# Interface edits in a minibinder against a Bosea CatB-related O-acetyltransferase

Target, a CatB-related O-acetyltransferase from Bosea: MRGALRRYVNPDNQTRQHLARLIARRPSQIAVGAYTYGRPKLRFPESGVRLRIGRYGSIADGVEIMLGGNHRLDWATTYPFPALPRLWPEAAGITGSDTSRGDVIIGHDVWLGSQCMVMSGVTIGHGAVVAARAVVTRDVPAYAIVAGNPARVVRMRFEAEQIAALLATRWWELPRDQVADLLPLLMSGQVEDLVAEINRRAGGA

Starting 72-residue minibinder: DLRLDTAALKMAVLAVAAGKTDEEAIAEFRERFKVEFRRLNPDGRPPTDEELAVYEKVARQEIASARADFGA

In silico complex, binder last:
Amino acid sequence: MRGALRRYVNPDNQTRQHLARLIARRPSQIAVGAYTYGRPKLRFPESGVRLRIGRYGSIADGVEIMLGGNHRLDWATTYPFPALPRLWPEAAGITGSDTSRGDVIIGHDVWLGSQCMVMSGVTIGHGAVVAARAVVTRDVPAYAIVAGNPARVVRMRFEAEQIAALLATRWWELPRDQVADLLPLLMSGQVEDLVAEINRRAGGA
Amino acid sequence: DLRLDTAALKMAVLAVAAGKTDEEAIAEFRERFKVEFRRLNPDGRPPTDEELAVYEKVARQEIASARADFGA
């Protein structure tokens, strides 16, 4: 590990740069919002399933995102004969053995913990947290913390009214200079003060 | 409800990824959301006009965000 040249990676687009070749090959398949960092491993990107990761994401080491790799549980066999055409030329023309549960959508301000796995077809709401080594098999509500395999909600980050107010701010879409001005409130537990300040700036009141 | 906010996010992003116009996306959103709302509510009631309007606003915001991310 040490002794190799280390290159500075621009943290405001690190994940987008990490995935740049996949994005370039299929421009409408993968989108990553600004200021997301981390190097998730995408499994089965050739499935054609779409991936969207929002802004301000924190993606820890060892994170995997499944875009496919499902076998049929409702057929007599789970074995993907058509995927091995040299061994099984008789499977030519049979389709549907390798599937996906669908697109993966990850919202803004999401924290994906070390070595977690996100299964195909999952939507993770804004501000959610996936604990280390969790396996996410179902949608995750905004501002929920999920843990375990299969991952389940262990708690919410804030009270329901606070979550609604945070969602309404859409602070992750503000211009960078406004986000910078708001850091003392963003990096605090003062949700009501943050919301009031964002509203004051928007309304001029 | 937060499950409904997540559903709005999903519906909006999928519509953009499928190349739908804003008009097509919102029309589809309205119909699919009514179904999802009833499925998620214990009594199976439809959303009120006010509830639908709140989540339609969310969907429009998510559509705009997704278009920026996909370069649409």
């Amino acid at each position: 590990m040490r002794g190799a040249l280390r290159r500075y990676v621009n943290p405001d687009n690190q994940t987008r740069q990490h995935l740049a070749r996949l994005i370039a090959r299929r421009p409408s398949q993968i989108a990553v919002g600004a200021y997301t960092y981390g190097r998730p491993k995408l499994r089965f990107p050739e499935s054609g399933v779409r991936l969207r990761i929002g802004r301000y994401g924190s993606i820890a080491d060892g994170v995997e995102i499944m875009l496919g790799g499902n076998h049929r549980l409702d057929w007599a066999t789970t074995y993907p004969f058509p995927a091995l055409p040299r061994l099984w030329p008789e499977a030519a023309g049979i389709t549907g053995s390798d599937t996906s549960r669908g697109d993966v959508i990850i919202g803004h301000d999401v924290w994906l913990g070390s070595q977690c796995m996100v299964m195909s077809g999952v939507t993770i709401g804004h501000g959610a947290v996936v604990a280390a080594r969790a396996v996410v098999t179902r949608d995750v509500p905004a501002y929920a913390i999920v843990a375990g395999n299969p991952a389940r909600v262990v708690r919410m980050r804030f009270e329901a009214e606070q979550i609604a107010a945070l969602l309404a701010t859409r602070w992750w879409e503000l211009p960078r200079d406004q986000v910078a001005d708001l850091l003392p409130l963003l990096m605090s537990g003062q949700v009501e003060d943050l919301v009031a300040e964002i509203n004051r700036r928007a309304g001029g009141a | 409800d937060l499950r409904l906010d997540t559903a709005a996010l999903k519906m909006a992003v999928l519509a953009v990824a499928a190349g739908k116009t804003d008009e097509e996306a919102i029309a589809e959103f309205r119909e699919r959301f009514k179904v999802e709302f009833r499925r998620l509510n214990p009594d199976g009631r439809p959303p009120t006009d006010e509830e639908l309007a709140v989540y339609e606003k969310v969907a429009r915001q998510e559509i705009a965000s997704a278009r920026a991310d996909f370069g649409a």

Binder helix 1 lay against target I105 and T123, with a salt bridge to D139. Binder helix 3 faced a more polar patch formed by target R52, H108, H126, R170 and E173. All structures and outcomes were computed, not measured. Each variant was ranked against the parent, the best design up to that step, and its edits were carried forward only if it ranked higher.

## 1. K10T/S65Q

Binder K10 touched target I105 and T123 and paired with D139, while S65 hydrogen-bonded to target R52, H108 and E173. Predicted affinity for the variant fell sharply. It could not be placed reliably, perhaps because polar anchors on two helices changed together.

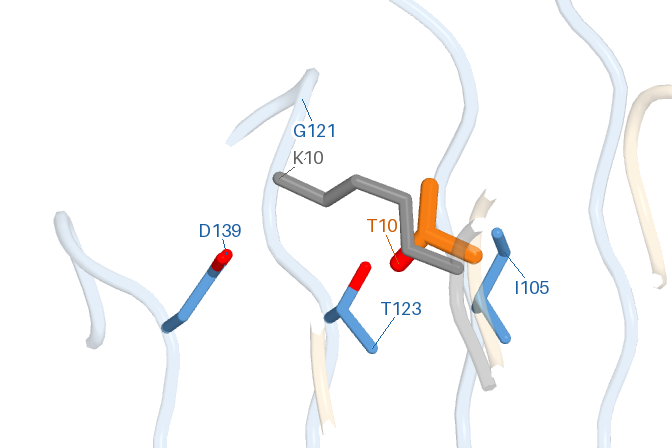
K10T, overlaid on the parent's pose near target I105, T123 and D139, with the old side chain gray, the new one orange and target residues blue. Here and below, any dashes link polar atoms that lie close in one sampled model; only those that persist from model to model count as bonds in the text.

## 2. E62Q

Binder E62 hydrogen-bonded to target H126 and formed a salt bridge with R170. The modelled effect on binding was detrimental. Q62 kept the hydrogen bond but not the salt bridge, suggesting that the negative charge mattered.

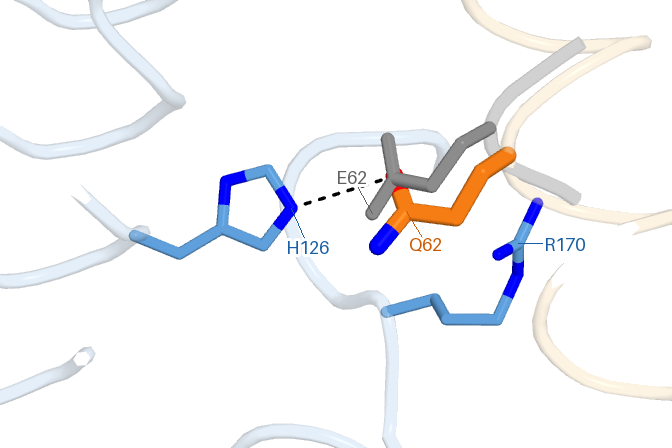
E62Q beside target H126 and R170.

## 3. A18E

Binder A18, on helix 1, only grazed target R50. The edit was predicted to enhance affinity, and the variant became the parent. E18 also barely reached R50, while binder L2 gained contact with target P141. Longer-range attraction to the arginine may have helped.

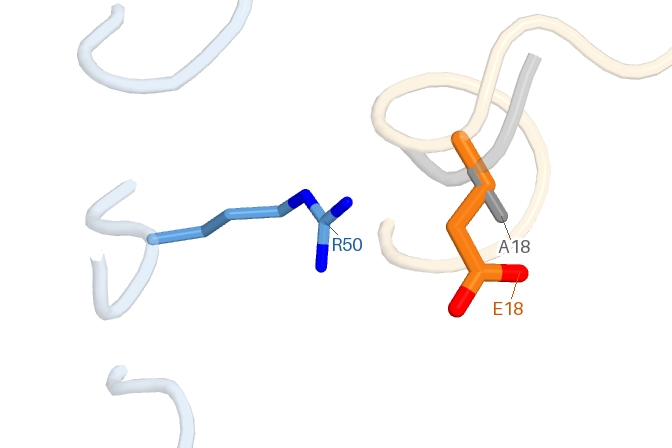
A18E near target R50.

## 4. K10I/A17T

Binder K10 contacted target I105 and D139, and A17 rested against target R50. Predicted affinity dropped steeply. No dependable binding geometry emerged. Isoleucine cannot pair with aspartate, a plausible cause, although the branched threonine may also have contributed.

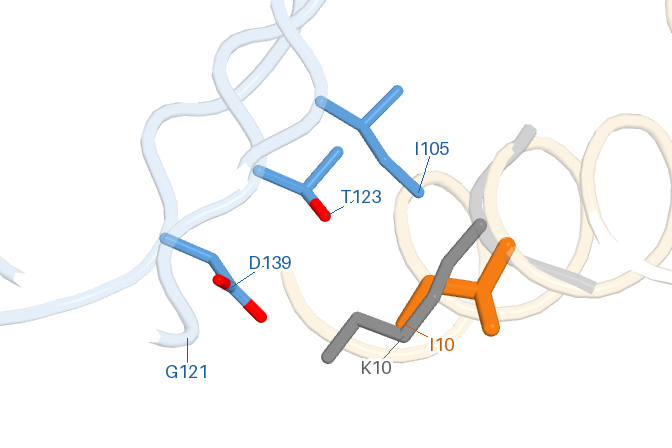
K10I near target I105, T123 and D139.

## 5. S65V

This edit removed the binder hydroxyl that bonded to target R52, H108 and E173. Its computed effect on binding was strongly detrimental. The binder's placement became uncertain, probably because a branched, nonpolar side chain could not satisfy this polar cluster.

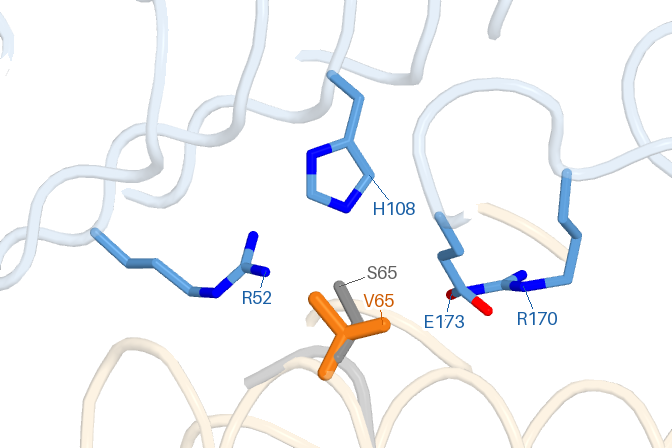
S65V among target R52, H108 and E173.

## 6. S65D/A72E

Binder S65 bonded to the same cluster, and the terminal A72 brushed target R16. The pair was predicted to reduce affinity greatly. D65 formed salt bridges with target R52 and R55 and bonded to H108, but sat close to E173, where repulsion may have outweighed those gains. E72 made no lasting contact.

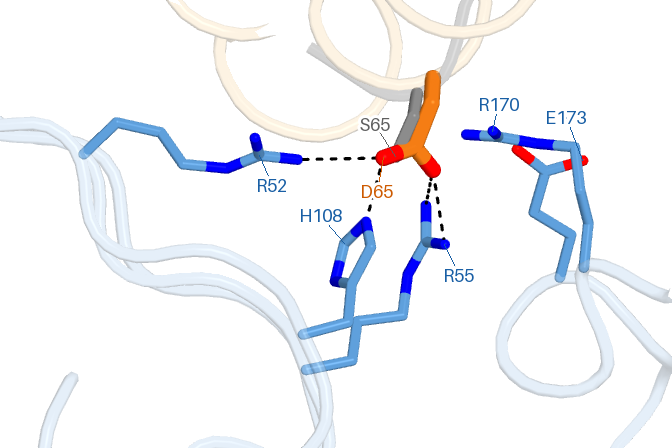
S65D among target R52, R55, H108 and E173.

## 7. V13I/F70L

Binder V13 touched target R52 and I105, and F70, on helix 3, lay against target S28, I30, A31 and R52. Predicted affinity went down sharply. The complex was not modelled with confidence. Both edits preserved hydrophobicity, so shape probably mattered at one or both positions.

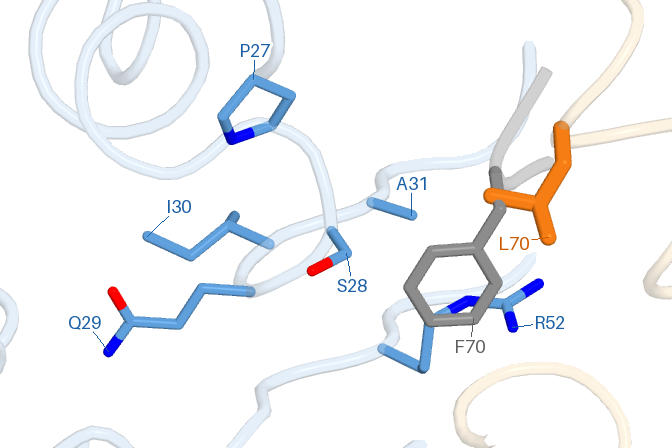
F70L near target S28, I30, A31 and R52.

## 8. L14P/F70I

Binder L14 packed against target D103 and I105, and F70 covered the patch around target A31. The modelled effect on binding was severely detrimental. P14 only skimmed target R50 and D103, and I70 scarcely reached A31. Proline may have strained helix 1, adding to the loss of aromatic packing.

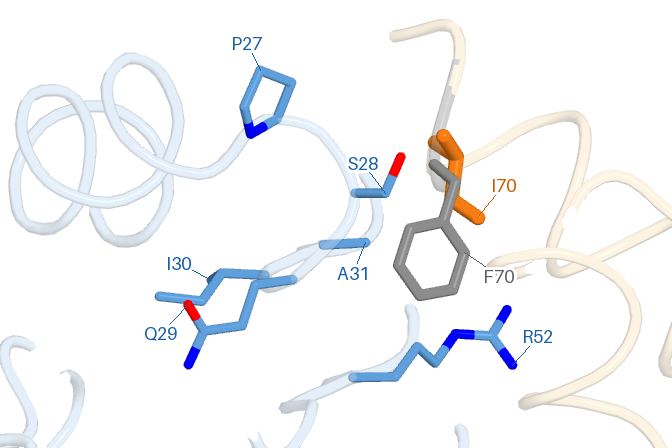
F70I near target S28, I30, A31 and R52.

## 9. K10E/F70S

Binder K10 paired with target D139, and F70 supplied the ring beside target A31 and R52. The edits were predicted to be strongly affinity-reducing. No reliable pose remained. An acid facing D139 and the removal of the ring were both plausible causes.

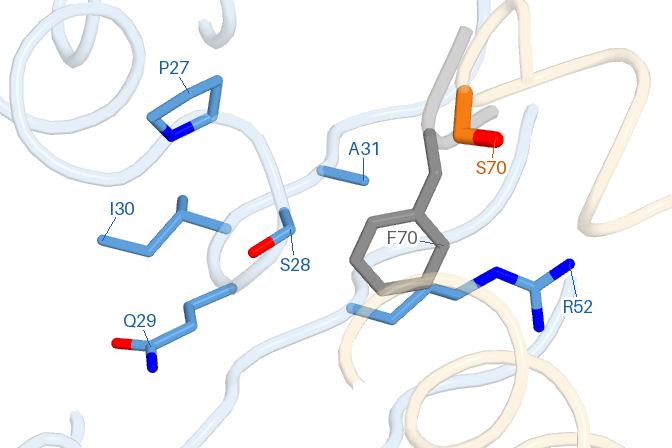
F70S, overlaid on the parent's pose near target S28, I30, A31 and R52.

## 10. D5L/S65H

Binder D5, early in helix 1, grazed target L167, while S65 bonded to target R52, H108 and E173. Predicted affinity fell by a large margin. L5 remained peripheral. H65 bonded to target R55 and E173 and touched H108 and W172, but binder D69 lost its salt bridge to target R52. The bulkier ring may have disturbed the polar network.

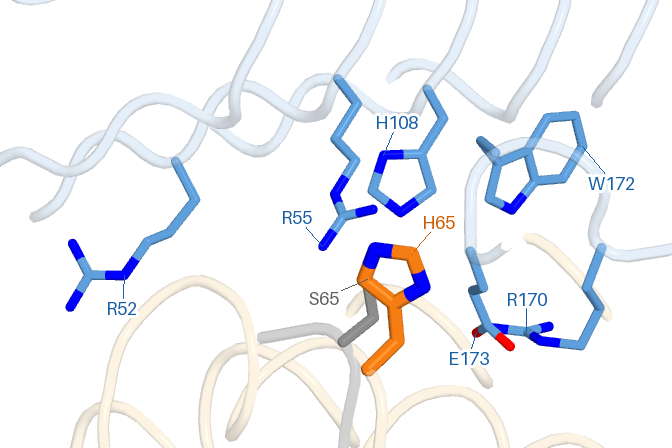
S65H among target R55, H108, W172 and E173.

## 11. V58A/D69E

On binder helix 3, V58 had no stable target contact, while D69 touched target G33 and paired with R52. The computed effect on binding was unfavorable. E69 paired with target R55 instead and bonded to the A34 backbone, and binder S65 lost its bond to target R52. Either this rearrangement or poorer internal packing around A58 could have been responsible.

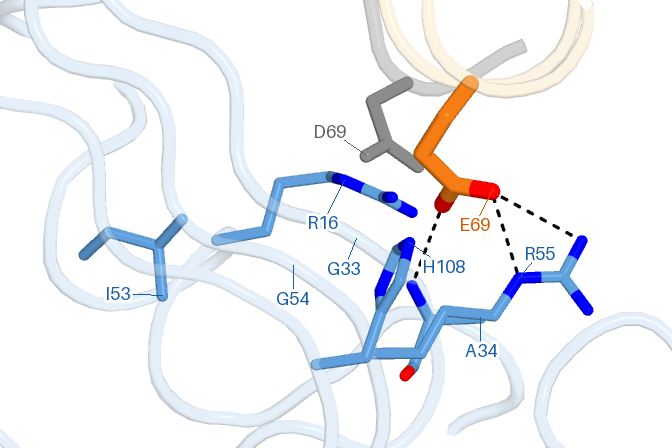
D69E near target G33, A34 and R55.

## 12. L2P/A17G

Binder L2 touched target P141 and I163, and A17 touched target R50. The pair was predicted to enhance affinity and joined A18E in the parent. P2 added contacts with target A142 and M156, including a backbone hydrogen bond to A142, while G17 had no steady partner. Proline is well tolerated at the start of a helix and may have seated this end better.

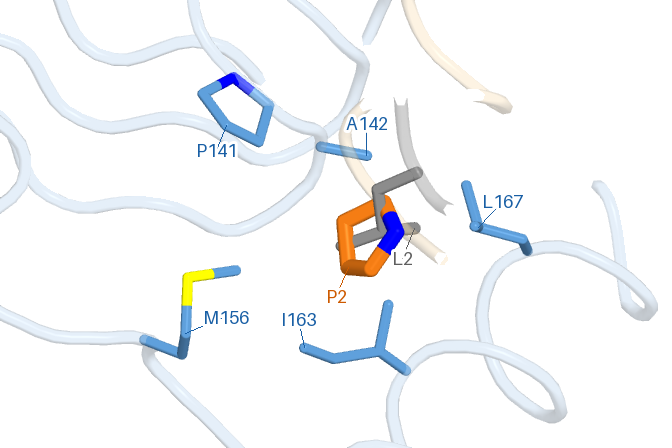
L2P beside target P141, A142, M156 and I163.

## 13. L14R/S65L

Binder L14 lay on target D103 and I105, and S65 now bonded to target H108 and E173. Predicted affinity went down. R14 made only glancing contacts, and L65 packed against target R55, H108 and E173 without hydrogen bonds. Losing the hydroxyl probably contributed, in keeping with step 5.

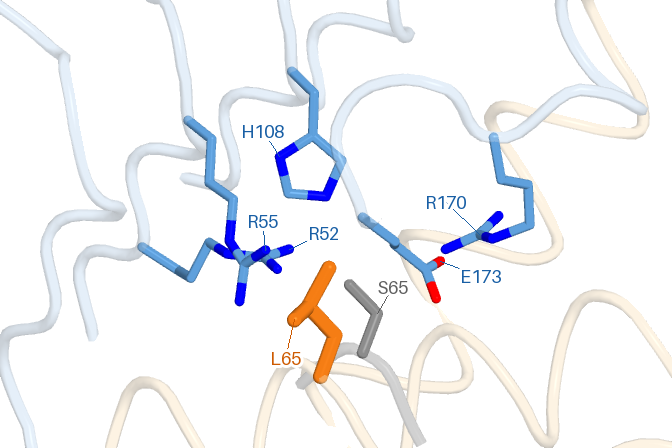
S65L among target R55, H108 and E173.

## 14. D5N/Q61V

Binder D5 rested on target L167, and Q61, on helix 3, on target R170. The modelled effect on binding was about neutral, so the parent stayed. Both replacements kept those contacts, suggesting that neither depended on the original polar group.

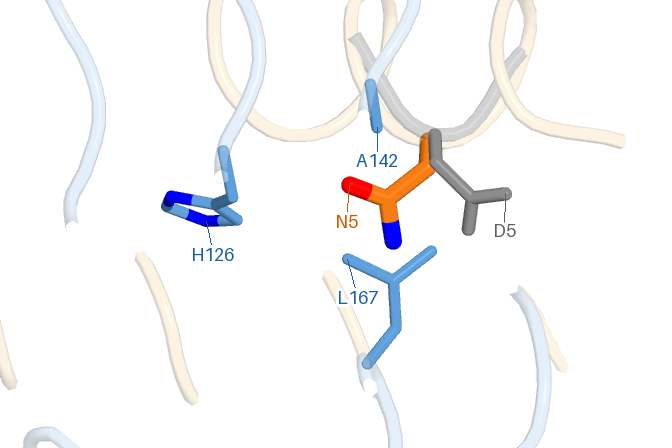
D5N near target H126, A142 and L167.

## 15. D5E/D69T

Binder D5 touched target L167, and D69 paired with target R55 in this parent. The edits were predicted to be roughly affinity-neutral and were not kept. E5 retained its contact, and T69 touched target H108. The salt bridge appeared dispensable, or was offset by new packing from binder V13 and F70.

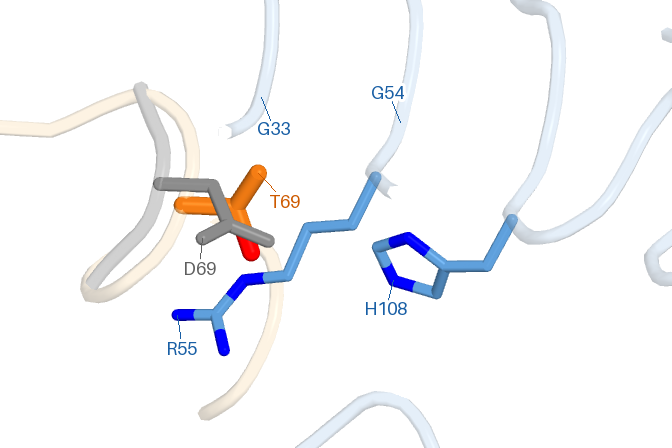
D69T near target R55 and H108.

## 16. A7F/L9F

On binder helix 1, A7 had no steady target partner, while L9 touched target I105, T123 and H126. Predicted affinity went up, and both edits entered the parent. F9 kept those contacts and extended to target I106 and G107, whereas F7 remained unengaged. Broader packing by F9 was the likelier cause, although neither edit was tried alone.

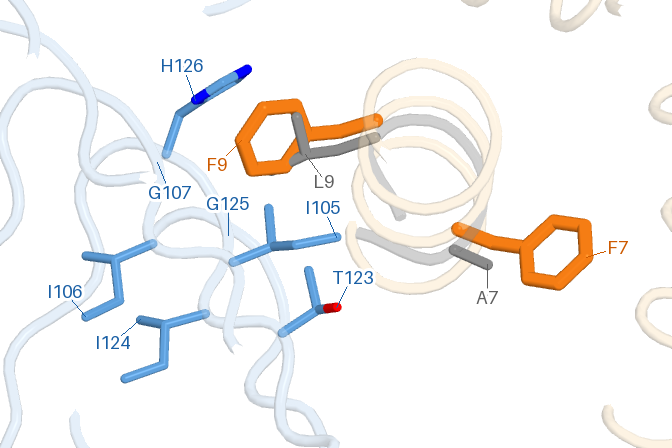
A7F/L9F with target I105, I106, G107, T123 and H126.

## 17. G17A

The backbone of binder G17 hydrogen-bonded to target R50. The computed effect on binding was essentially neutral, and glycine stayed. A17 packed against R50 instead. This tolerance suggested that L2P drove the gain in step 12, though the parent had since changed.

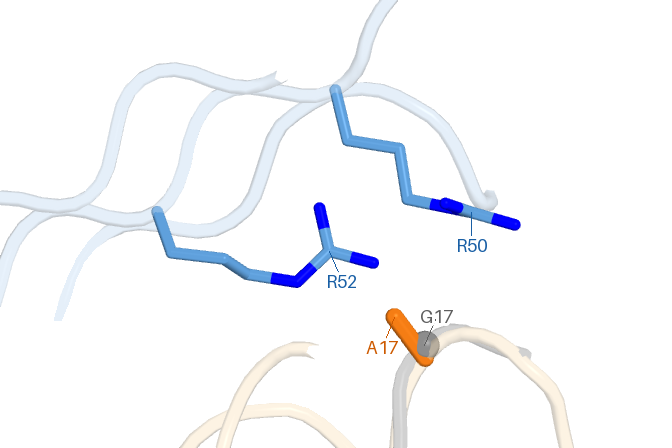
G17A near target R50 and R52.

## 18. L14Q

Binder L14 packed against target D103 and I105. The edit was predicted to be about affinity-neutral and was not kept. Q14 touched both only lightly, implying that close packing here contributed little.

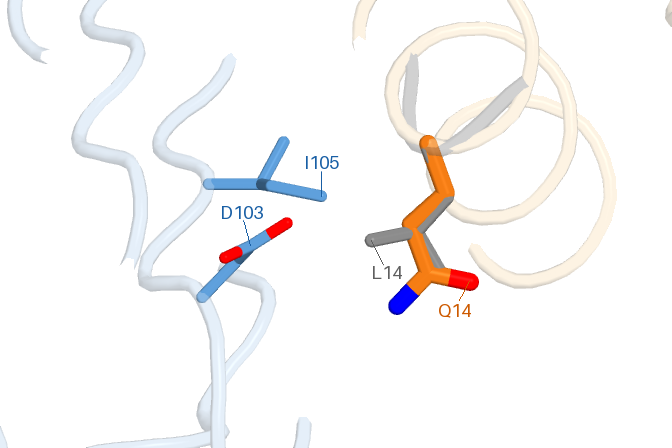
L14Q near target D103 and I105.

## The resulting design and the target's preferences

The best design carried L2P/A7F/L9F/A17G/A18E, ranked far above the start and had a confidently predicted interface.

Final sequence: DPRLDTFAFKMAVLAVGEGKTDEEAIAEFRERFKVEFRRLNPDGRPPTDEELAVYEKVARQEIASARADFGA

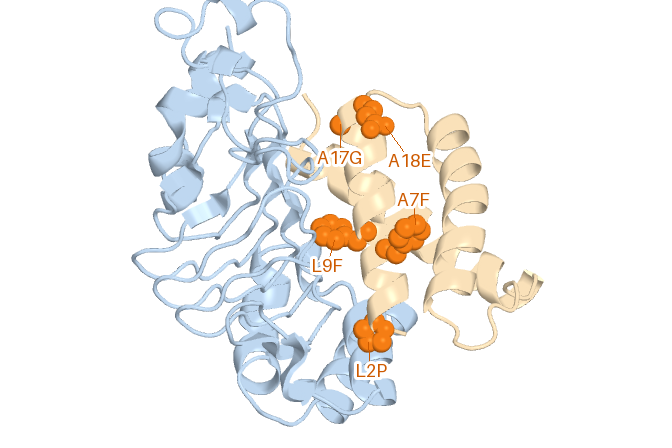
The final complex, with the target pale blue, the binder pale orange and side chains that differ from the start as orange spheres.

On binder helix 1, the predictions favored hydrophobic packing around target I105, supplied by F9 and V13, and a positive K10 facing target D139. They also favored proline at position 2, near target A142 and M156, and glutamate at 18, near target R50. On helix 3, they favored an acid at 62 for target R170, a small hydroxyl at 65 for target E173 and its neighbors, and an aromatic ring at 70 against target A31 and R52. Single edits supported the preferences at 18, 62 and 65, while the others rested on paired edits.

Binder positions 5, 14, 17, 61 and 69 accepted some substitutions with little predicted change. The predictions argued against neutralizing E62 or placing a larger side chain at 65. Every variant that replaced K10 or F70 also ranked far lower, including the one that put proline in the middle of helix 1.